Side-chain substitutions in a minibinder against a pentatricopeptide repeat protein

The site posed a mixed chemical problem: its helices placed acidic side chains beside aromatic and aliphatic ones, so a binder had to cover nonpolar surface without stranding the neighboring charges. The target was the pentatricopeptide repeat-containing protein At5g48910-like from Chenopodioideae, possibly a single domain of it, and the binder was a 69-residue helical minibinder. All structures were modeled, and every effect on binding is a prediction drawn from them, not a measurement.

Target sequence: MYCKCGELESARKVFDKRPRRNLITWSAIMGGYGMHGNVDEVFFLFDTMLIAGVWPDEVMFTTILTACSHGGRVKEGEEYFEMMVEIFHIRPTKEHCSCMVDMLGRAGKIEEARGIIESMEMEPDACLWRAFLGACKIQGKSEITVRGKLWRLTD

Starting binder: SIEEELEEMFELVENSDDPRIRFLAGFLYRRVLRAYRKYMENPGDPELRKNFERAYSLFVEFVEQAKNR

Computed backbone of the complex, before any changes:
Amino acid sequence: MYCKCGELESARKVFDKRPRRNLITWSAIMGGYGMHGNVDEVFFLFDTMLIAGVWPDEVMFTTILTACSHGGRVKEGEEYFEMMVEIFHIRPTKEHCSCMVDMLGRAGKIEEARGIIESMEMEPDACLWRAFLGACKIQGKSEITVRGKLWRLTD
Amino acid sequence: SIEEELEEMFELVENSDDPRIRFLAGFLYRRVLRAYRKYMENPGDPELRKNFERAYSLFVEFVEQAKNR
Repeated sequence: MYCKCGELESARKVFDKRPRRNLITWSAIMGGYGMHGNVDEVFFLFDTMLIAGVWPDEVMFTTILTACSHGGRVKEGEEYFEMMVEIFHIRPTKEHCSCMVDMLGRAGKIEEARGIIESMEMEPDACLWRAFLGACKIQGKSEITVRGKLWRLTD
Repeated sequence: SIEEELEEMFELVENSDDPRIRFLAGFLYRRVLRAYRKYMENPGDPELRKNFERAYSLFVEFVEQAKNR
């Protein structure tokens, strides 16, 4: 398969010509830019979609939070996550939470990552626990309590 | 200054009776301010300029639509 850049450019031309654009159309073009690592284009398209009155769904937030995670865009990721929960009332999936915990952990924002884990409606898996506790240890925490469990991080 | 201009535009819409407008006003205002400040930290970067200019245009479009309602 040849360069995906040409396919994205063609898809963008079709997208730009559509008289009405539904959520599926917005999701497809944003996914394409996300795959190419053009995170700022994903943000611009998402914001344009909001102004056009098209409401994002769970999958759209997965797309944008994944883009934030790959691009290290922690502040933007926090803003989009808050929007998802507080404005659109979309319950975070395990994937949404994993993106946030990974980003926040790498940024040293342990209390914010803890808050994500505390809010999860499902059990964190072993991979998420290892990522979170590893970040806590790197930040010099000797212990932390999360979801009613005390973790001692020093030998 | 650009930041004063942005603040003046935000003030036109920040207290709208429409909760959707209030939310978008705050969100887009923060977005354009962040883009502007990044651009000012490295004004020779064409991507930062592009990002700021597009965020600014989107905010202006929003404010013009919202203030006329």

The binder met the target through its second and third helices. Each mutant was made from the running best, initially the starting design, and compared with it.

The first mutant carried R54N in helix 3, where the binder's Arg54 formed a salt bridge with target Glu41 and lay against target Phe44. Upon this substitution, the complex was predicted to form about as readily, and the running best was unchanged. Asn54 still touched Phe44, and binder Lys50 took over the bridge to Glu41, which may have offset the loss. Binder Leu24 lost its contact with target Leu50.

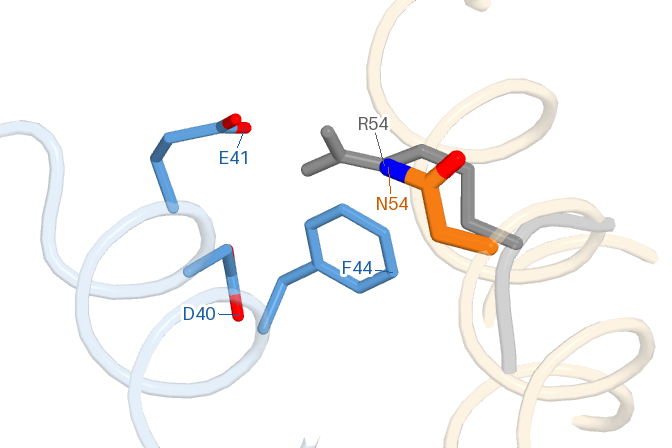
R54N near target Asp40, Glu41 and Phe44, with the old side chain gray, the new one orange and target residues blue. In every panel, a dashed line is a polar contact in that particular model; the discussion ignores those that don't recur across predictions.

The next mutant combined R54N with R20T in helix 2, where binder Arg20 rested on target Trp55. The computed call for the pair was that binding went up, and this became the running best. Thr20 had no lasting target contact, and the other shifts matched those of R54N alone. Because R54N had been neutral by itself, the gain pointed to R20T, although the contacts did not explain it.

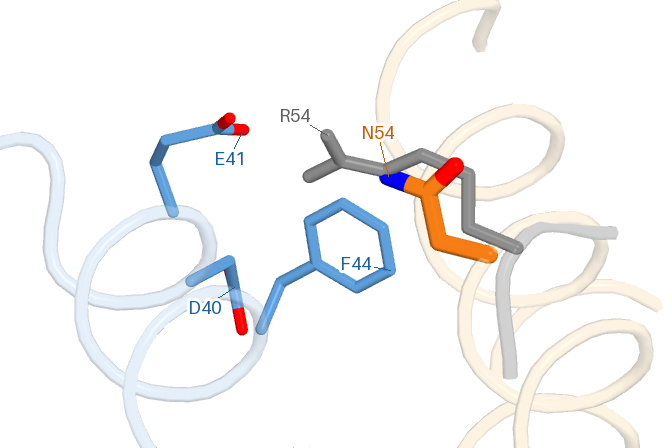
R54N beside target Asp40, Glu41 and Phe44.

N54M then replaced the binder asparagine that touched target Phe44. Compared with the running best, it produced looser predicted binding and was dropped. Met54 touched the same ring and gained no partner. With arginine and asparagine about equivalent here, this position near the acidic Glu41 may prefer a polar side chain.

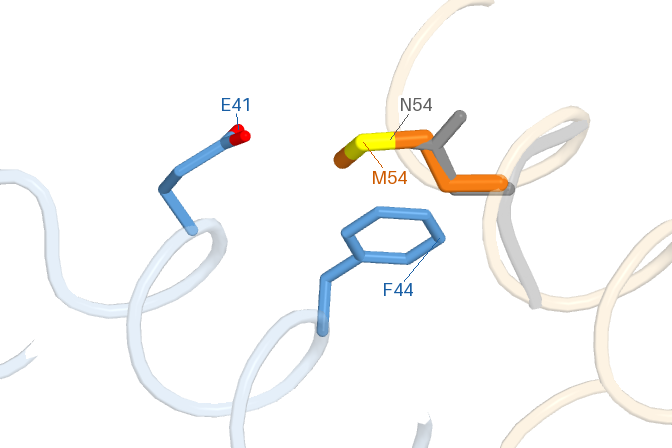
N54M with target Glu41 and Phe44.

L28M, K38R, L58H and E61S were introduced together. Binder Leu28 had contacted target Asp47 and Ile51, Lys38 lay near the like-charged target Arg73, Leu58 covered target Phe44, Asp47, Thr48 and Ile51, and Glu61 leaned on Ile51. Far weaker binding was computed, with no reliable placement of the binder. A polar histidine may have disrupted the nonpolar contacts at position 58, but no single substitution could be blamed.

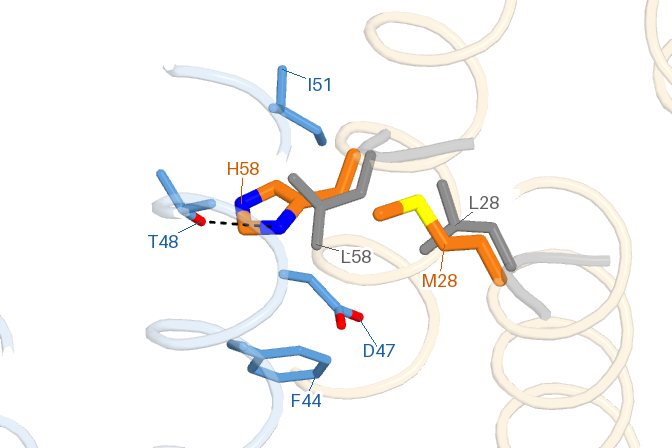
L58H and L28M with target Phe44, Asp47, Thr48 and Ile51.

R31W was evaluated next. Binder Arg31, in helix 2, formed a salt bridge with target Asp47, hydrogen-bonded to target Tyr80 and lay against that ring and Phe43. This mutant was predicted to bind far more weakly than the running best, and its position on the target was uncertain. A rigid, neutral indole presumably could neither balance the carboxylate nor follow the arginine's path between the rings.

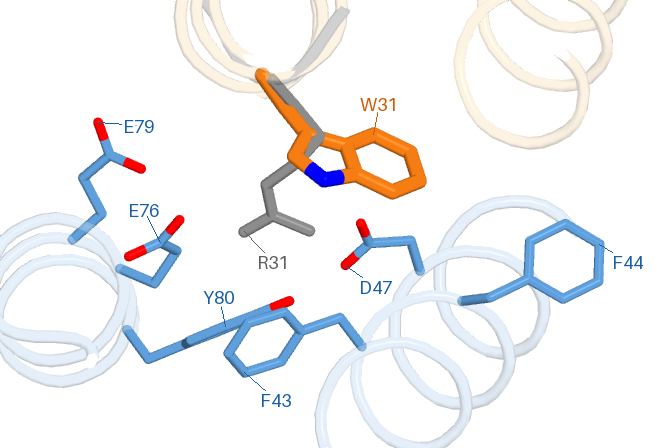
R31W, overlaid on the earlier design's pose, among target Phe43, Asp47 and Tyr80.

R34K changed a helix 2 arginine that bridged target Glu76 and Glu79. Upon substitution, the modeled complex formed less readily. Lys34 kept Glu76, lost Glu79 and came near the positive target Arg73, while binder Thr20 gained a contact with target Ile87. Charge alone was apparently insufficient, since the broad guanidinium group can span neighboring carboxylates more easily than a lysine amine.

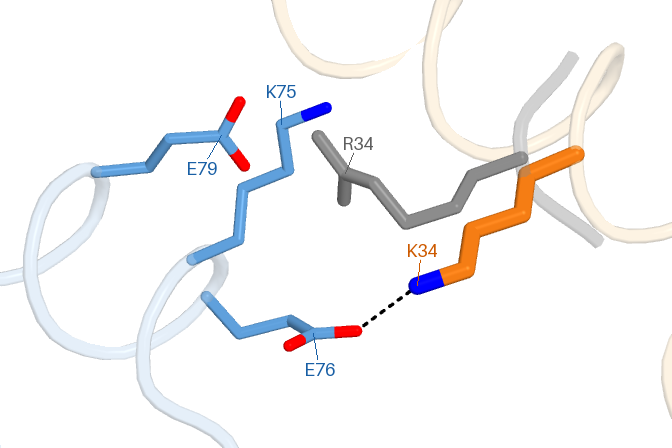
R34K with target Lys75, Glu76 and Glu79.

Another mutant carried F27S, R31A, N54E and L58P. Binder Phe27 had lain across target Asp47, Glu79, Tyr80 and Met83, Arg31 held Asp47 and Tyr80, Asn54 touched Phe44, and Leu58 covered the patch from Phe44 to Ile51. Predicted binding was sharply down, and no dependable arrangement emerged. Removing large central side chains, adding an acid near Glu41 and placing proline within a helix could each have contributed.

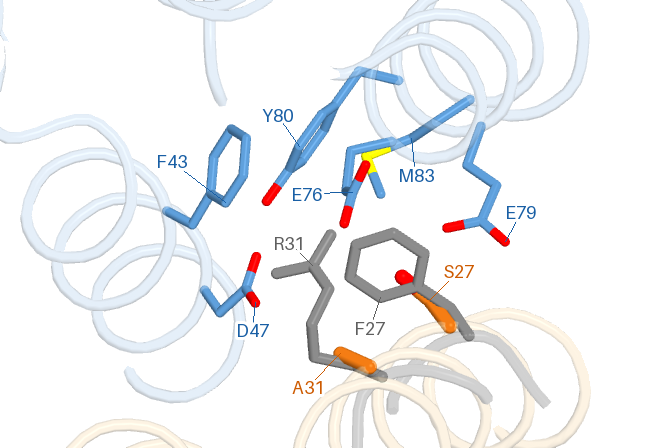
F27S and R31A, overlaid on the earlier design's pose, with target Asp47, Glu79, Tyr80 and Met83.

E61W altered the helix 3 glutamate that leaned on target Ile51. Relative to the running best, it produced much looser predicted binding, without a well-defined complex. A hydrophobic partner for isoleucine is chemically plausible, so the old contact did not explain the result; the indole may simply have been too bulky.

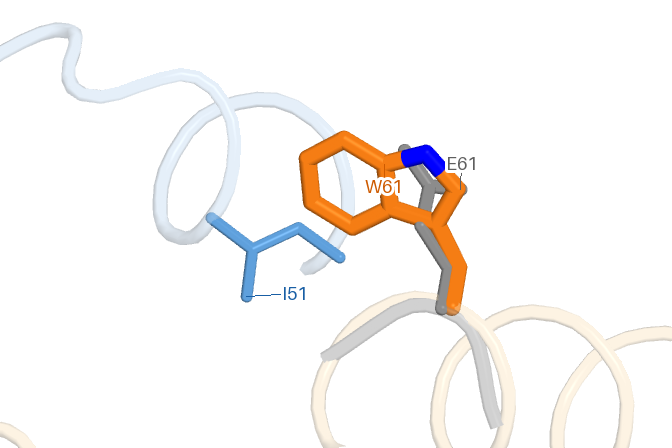
E61W beside target Ile51.

F23L, L24P, E61V and Q65M came as a set. Binder Phe23 had rested on target Met83 and Ile87, Leu24 grazed target Leu50, Glu61 contacted target Ile51, and Gln65 only brushed it. The computed result was far weaker binding with no trustworthy docked position. Proline may have distorted helix 2 and the smaller Leu23 may have covered less surface, but these effects were not separated.

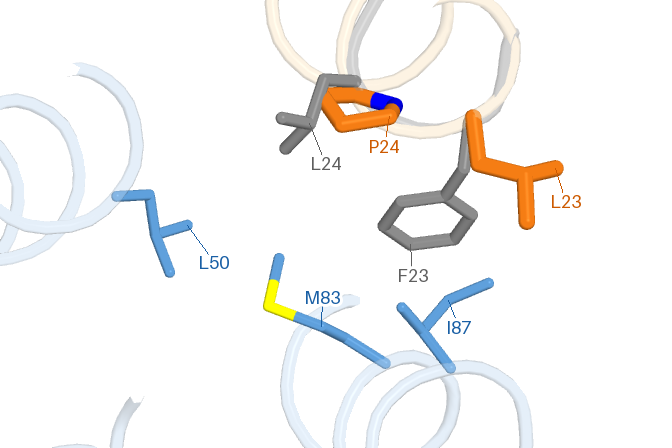
F23L and L24P, overlaid on the earlier design's pose, with target Leu50, Met83 and Ile87.

R31K and N51D were evaluated together, changing the binder arginine that held target Asp47 and Tyr80 and the helix 3 asparagine that hydrogen-bonded to target Asp40. This mutant was expected to bind more weakly than the running best. Lys31 kept the salt bridge and hydrogen bond but no longer lay against Phe43 and Tyr80, and binder Leu28 lost Asp47. Asp51 traded its hydrogen bond for a like charge next to Asp40. Either poorer packing or repulsion could account for the decline.

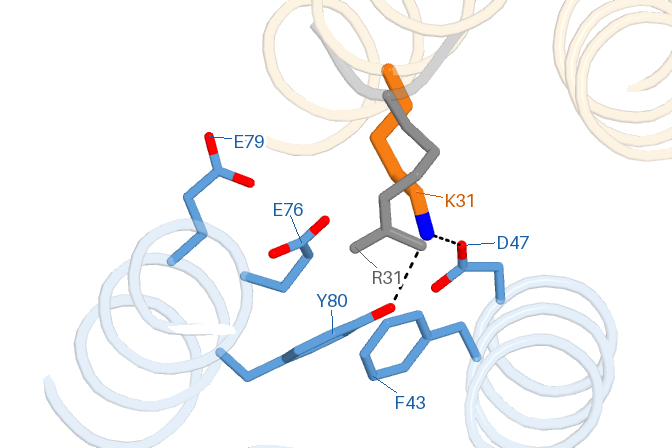
R31K with target Phe43, Asp47 and Tyr80.

R31Y replaced the same binder arginine, the partner of target Phe43, Asp47 and Tyr80. Upon this change, the complex was predicted to form far less readily, and the binder could not be placed with confidence. Tyrosine can donate a hydrogen bond but carries no positive charge, which suggested, as with tryptophan, that Asp47 needed a cation.

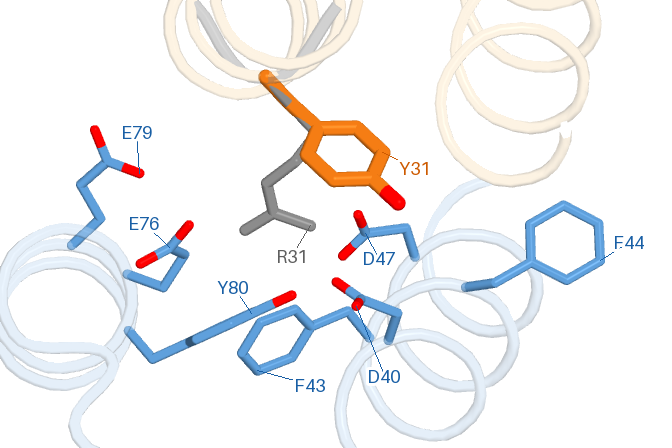
R31Y, overlaid on the earlier design's pose, among target Phe43, Asp47 and Tyr80.

L24W enlarged the helix 2 leucine that only grazed target Leu50. The computed call was a steep drop in binding, with the docking left unresolved. The slight original contact offered little explanation, though the fused rings of tryptophan may have exceeded the available room.

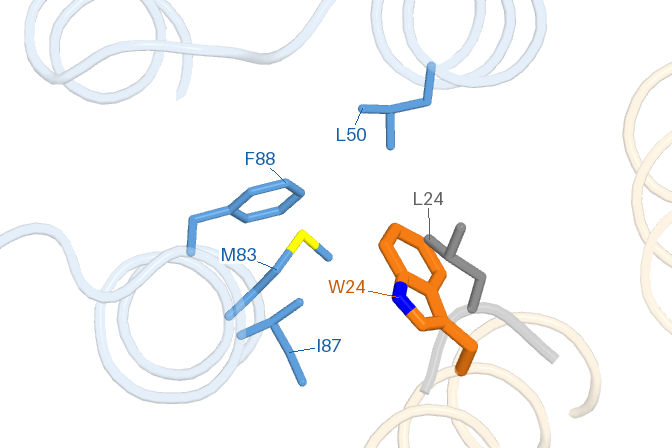
L24W with target Leu50, Met83, Ile87 and Phe88.

F23I, R31I, R34Q and N51Q were combined. In the running best, these binder positions met, respectively, target Met83 and Ile87, Asp47 and Tyr80, Glu76 and Glu79, and Asp40. By comparison, the mutant gave far looser predicted binding and no credible bound arrangement. Losing both arginines against an acidic surface was a likely cause, although the other substitutions may have added to it.

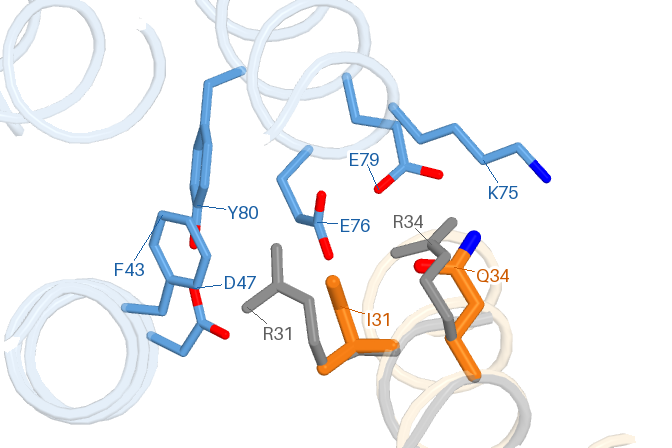
R31I and R34Q, overlaid on the earlier design's pose, with target Asp47, Glu76, Glu79 and Tyr80.

L28F changed the helix 2 leucine that contacted target Asp47 and Ile51. Tighter binding was computed, and the mutant became the running best. Phe28 kept the same partners, so the gain probably came from the larger, flat ring filling the space beside Ile51 more completely.

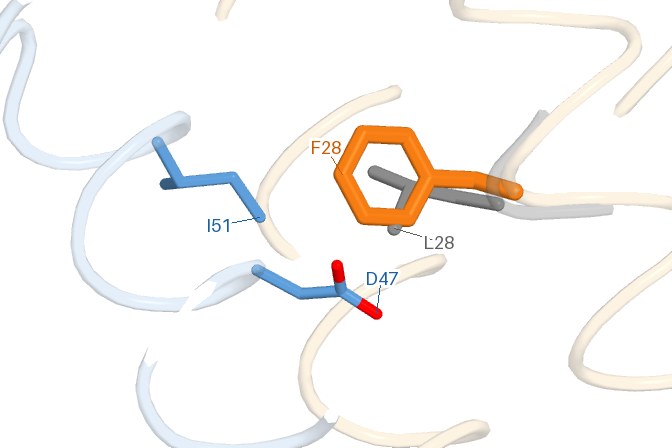
L28F with target Asp47 and Ile51.

P19Y, L24F, K38R and Y56R were then evaluated. Binder Pro19 and Tyr56 had no persistent target contacts, Leu24 now brushed target Met83, and Lys38 sat near target Arg73. This mutant was predicted to bind more strongly and became the running best. Tyr19 reached target Ile87, and Phe24 nestled against Met83, Ile87 and Phe88, where tryptophan had perhaps been too large. Arg38 remained near Arg73 but bridged target Glu76, against which binder Arg34 now also lay, while Arg56 stayed out of contact. Broader nonpolar coverage and the added salt bridge were plausible causes, but no substitution was isolated.

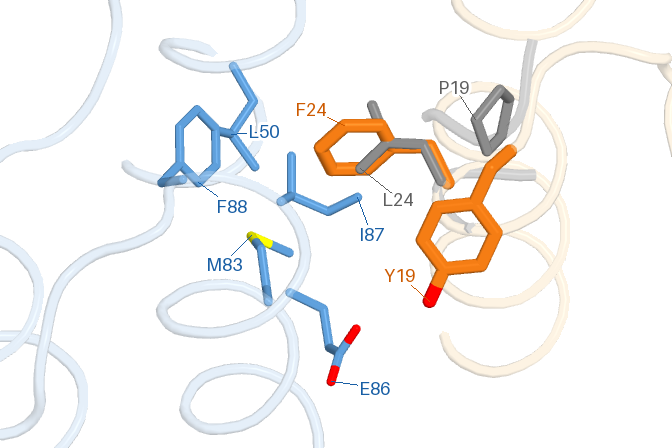
L24F and P19Y with target Met83, Ile87 and Phe88.

F27T, R31K, K50E and L58Y were made together. Binder Phe27 had covered target Asp47, Glu79, Tyr80 and Met83, Arg31 held Asp47 and Tyr80, Lys50 bridged Glu41, and Leu58 contacted Phe44, Asp47 and Thr48. Upon these substitutions, the modeled complex formed far less readily and had no settled geometry. Charge reversal beside Glu41, loss of the Phe27 ring and crowding at position 58 were all possible reasons.

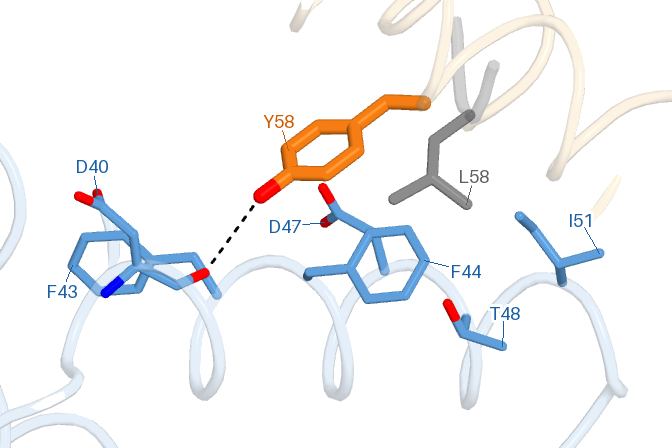
L58Y with target Phe44, Asp47, Thr48 and Ile51.

The overall best design therefore carried P19Y, R20T, L24F, L28F, K38R, R54N and Y56R. It was predicted to bind far better than the starting design, with a confidently modeled interface.

Final binder: SIEEELEEMFELVENSDDYTIRFFAGFFYRRVLRAYRRYMENPGDPELRKNFENARSLFVEFVEQAKNR

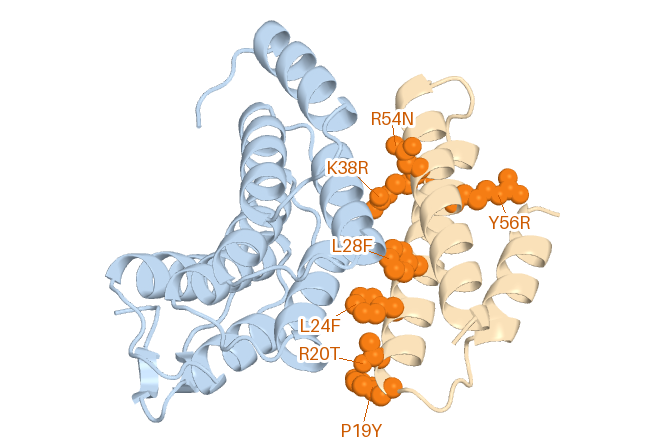
The whole final complex, with the target pale blue, the binder pale orange and side chains that differ from the start as orange spheres.

Overall, the predictions favored aromatic and basic side chains along binder helix 2. Tyr19, Phe23 and Phe24 covered the target patch of Met83, Ile87 and Phe88, Phe27 lay over target Tyr80, and Phe28 met target Ile51. Among these, only position 28 had its phenylalanine tested in isolation. Arginine was preferred at binder position 31, for target Asp47 and Tyr80, and at 34, for target Glu76 and Glu79, with Arg30 and Arg38 adding bridges to those glutamates. Threonine was favored over arginine at position 20.

On binder helix 3, the best model kept Lys50 for target Glu41, a neutral Asn51 for Asp40, a polar residue at 54 and Leu58 against Phe44 and Thr48, while Glu61, Phe62 and Gln65 surrounded target Ile51. The predictions disfavored tryptophan at binder positions 24, 31 and 61, tyrosine at 31, lysine at 34 and methionine at 54. On the weaker evidence of combined substitutions, they also argued against prolines within the helices, smaller residues at 23 and 27, replacement of Leu58, and new acids facing the target's carboxylates.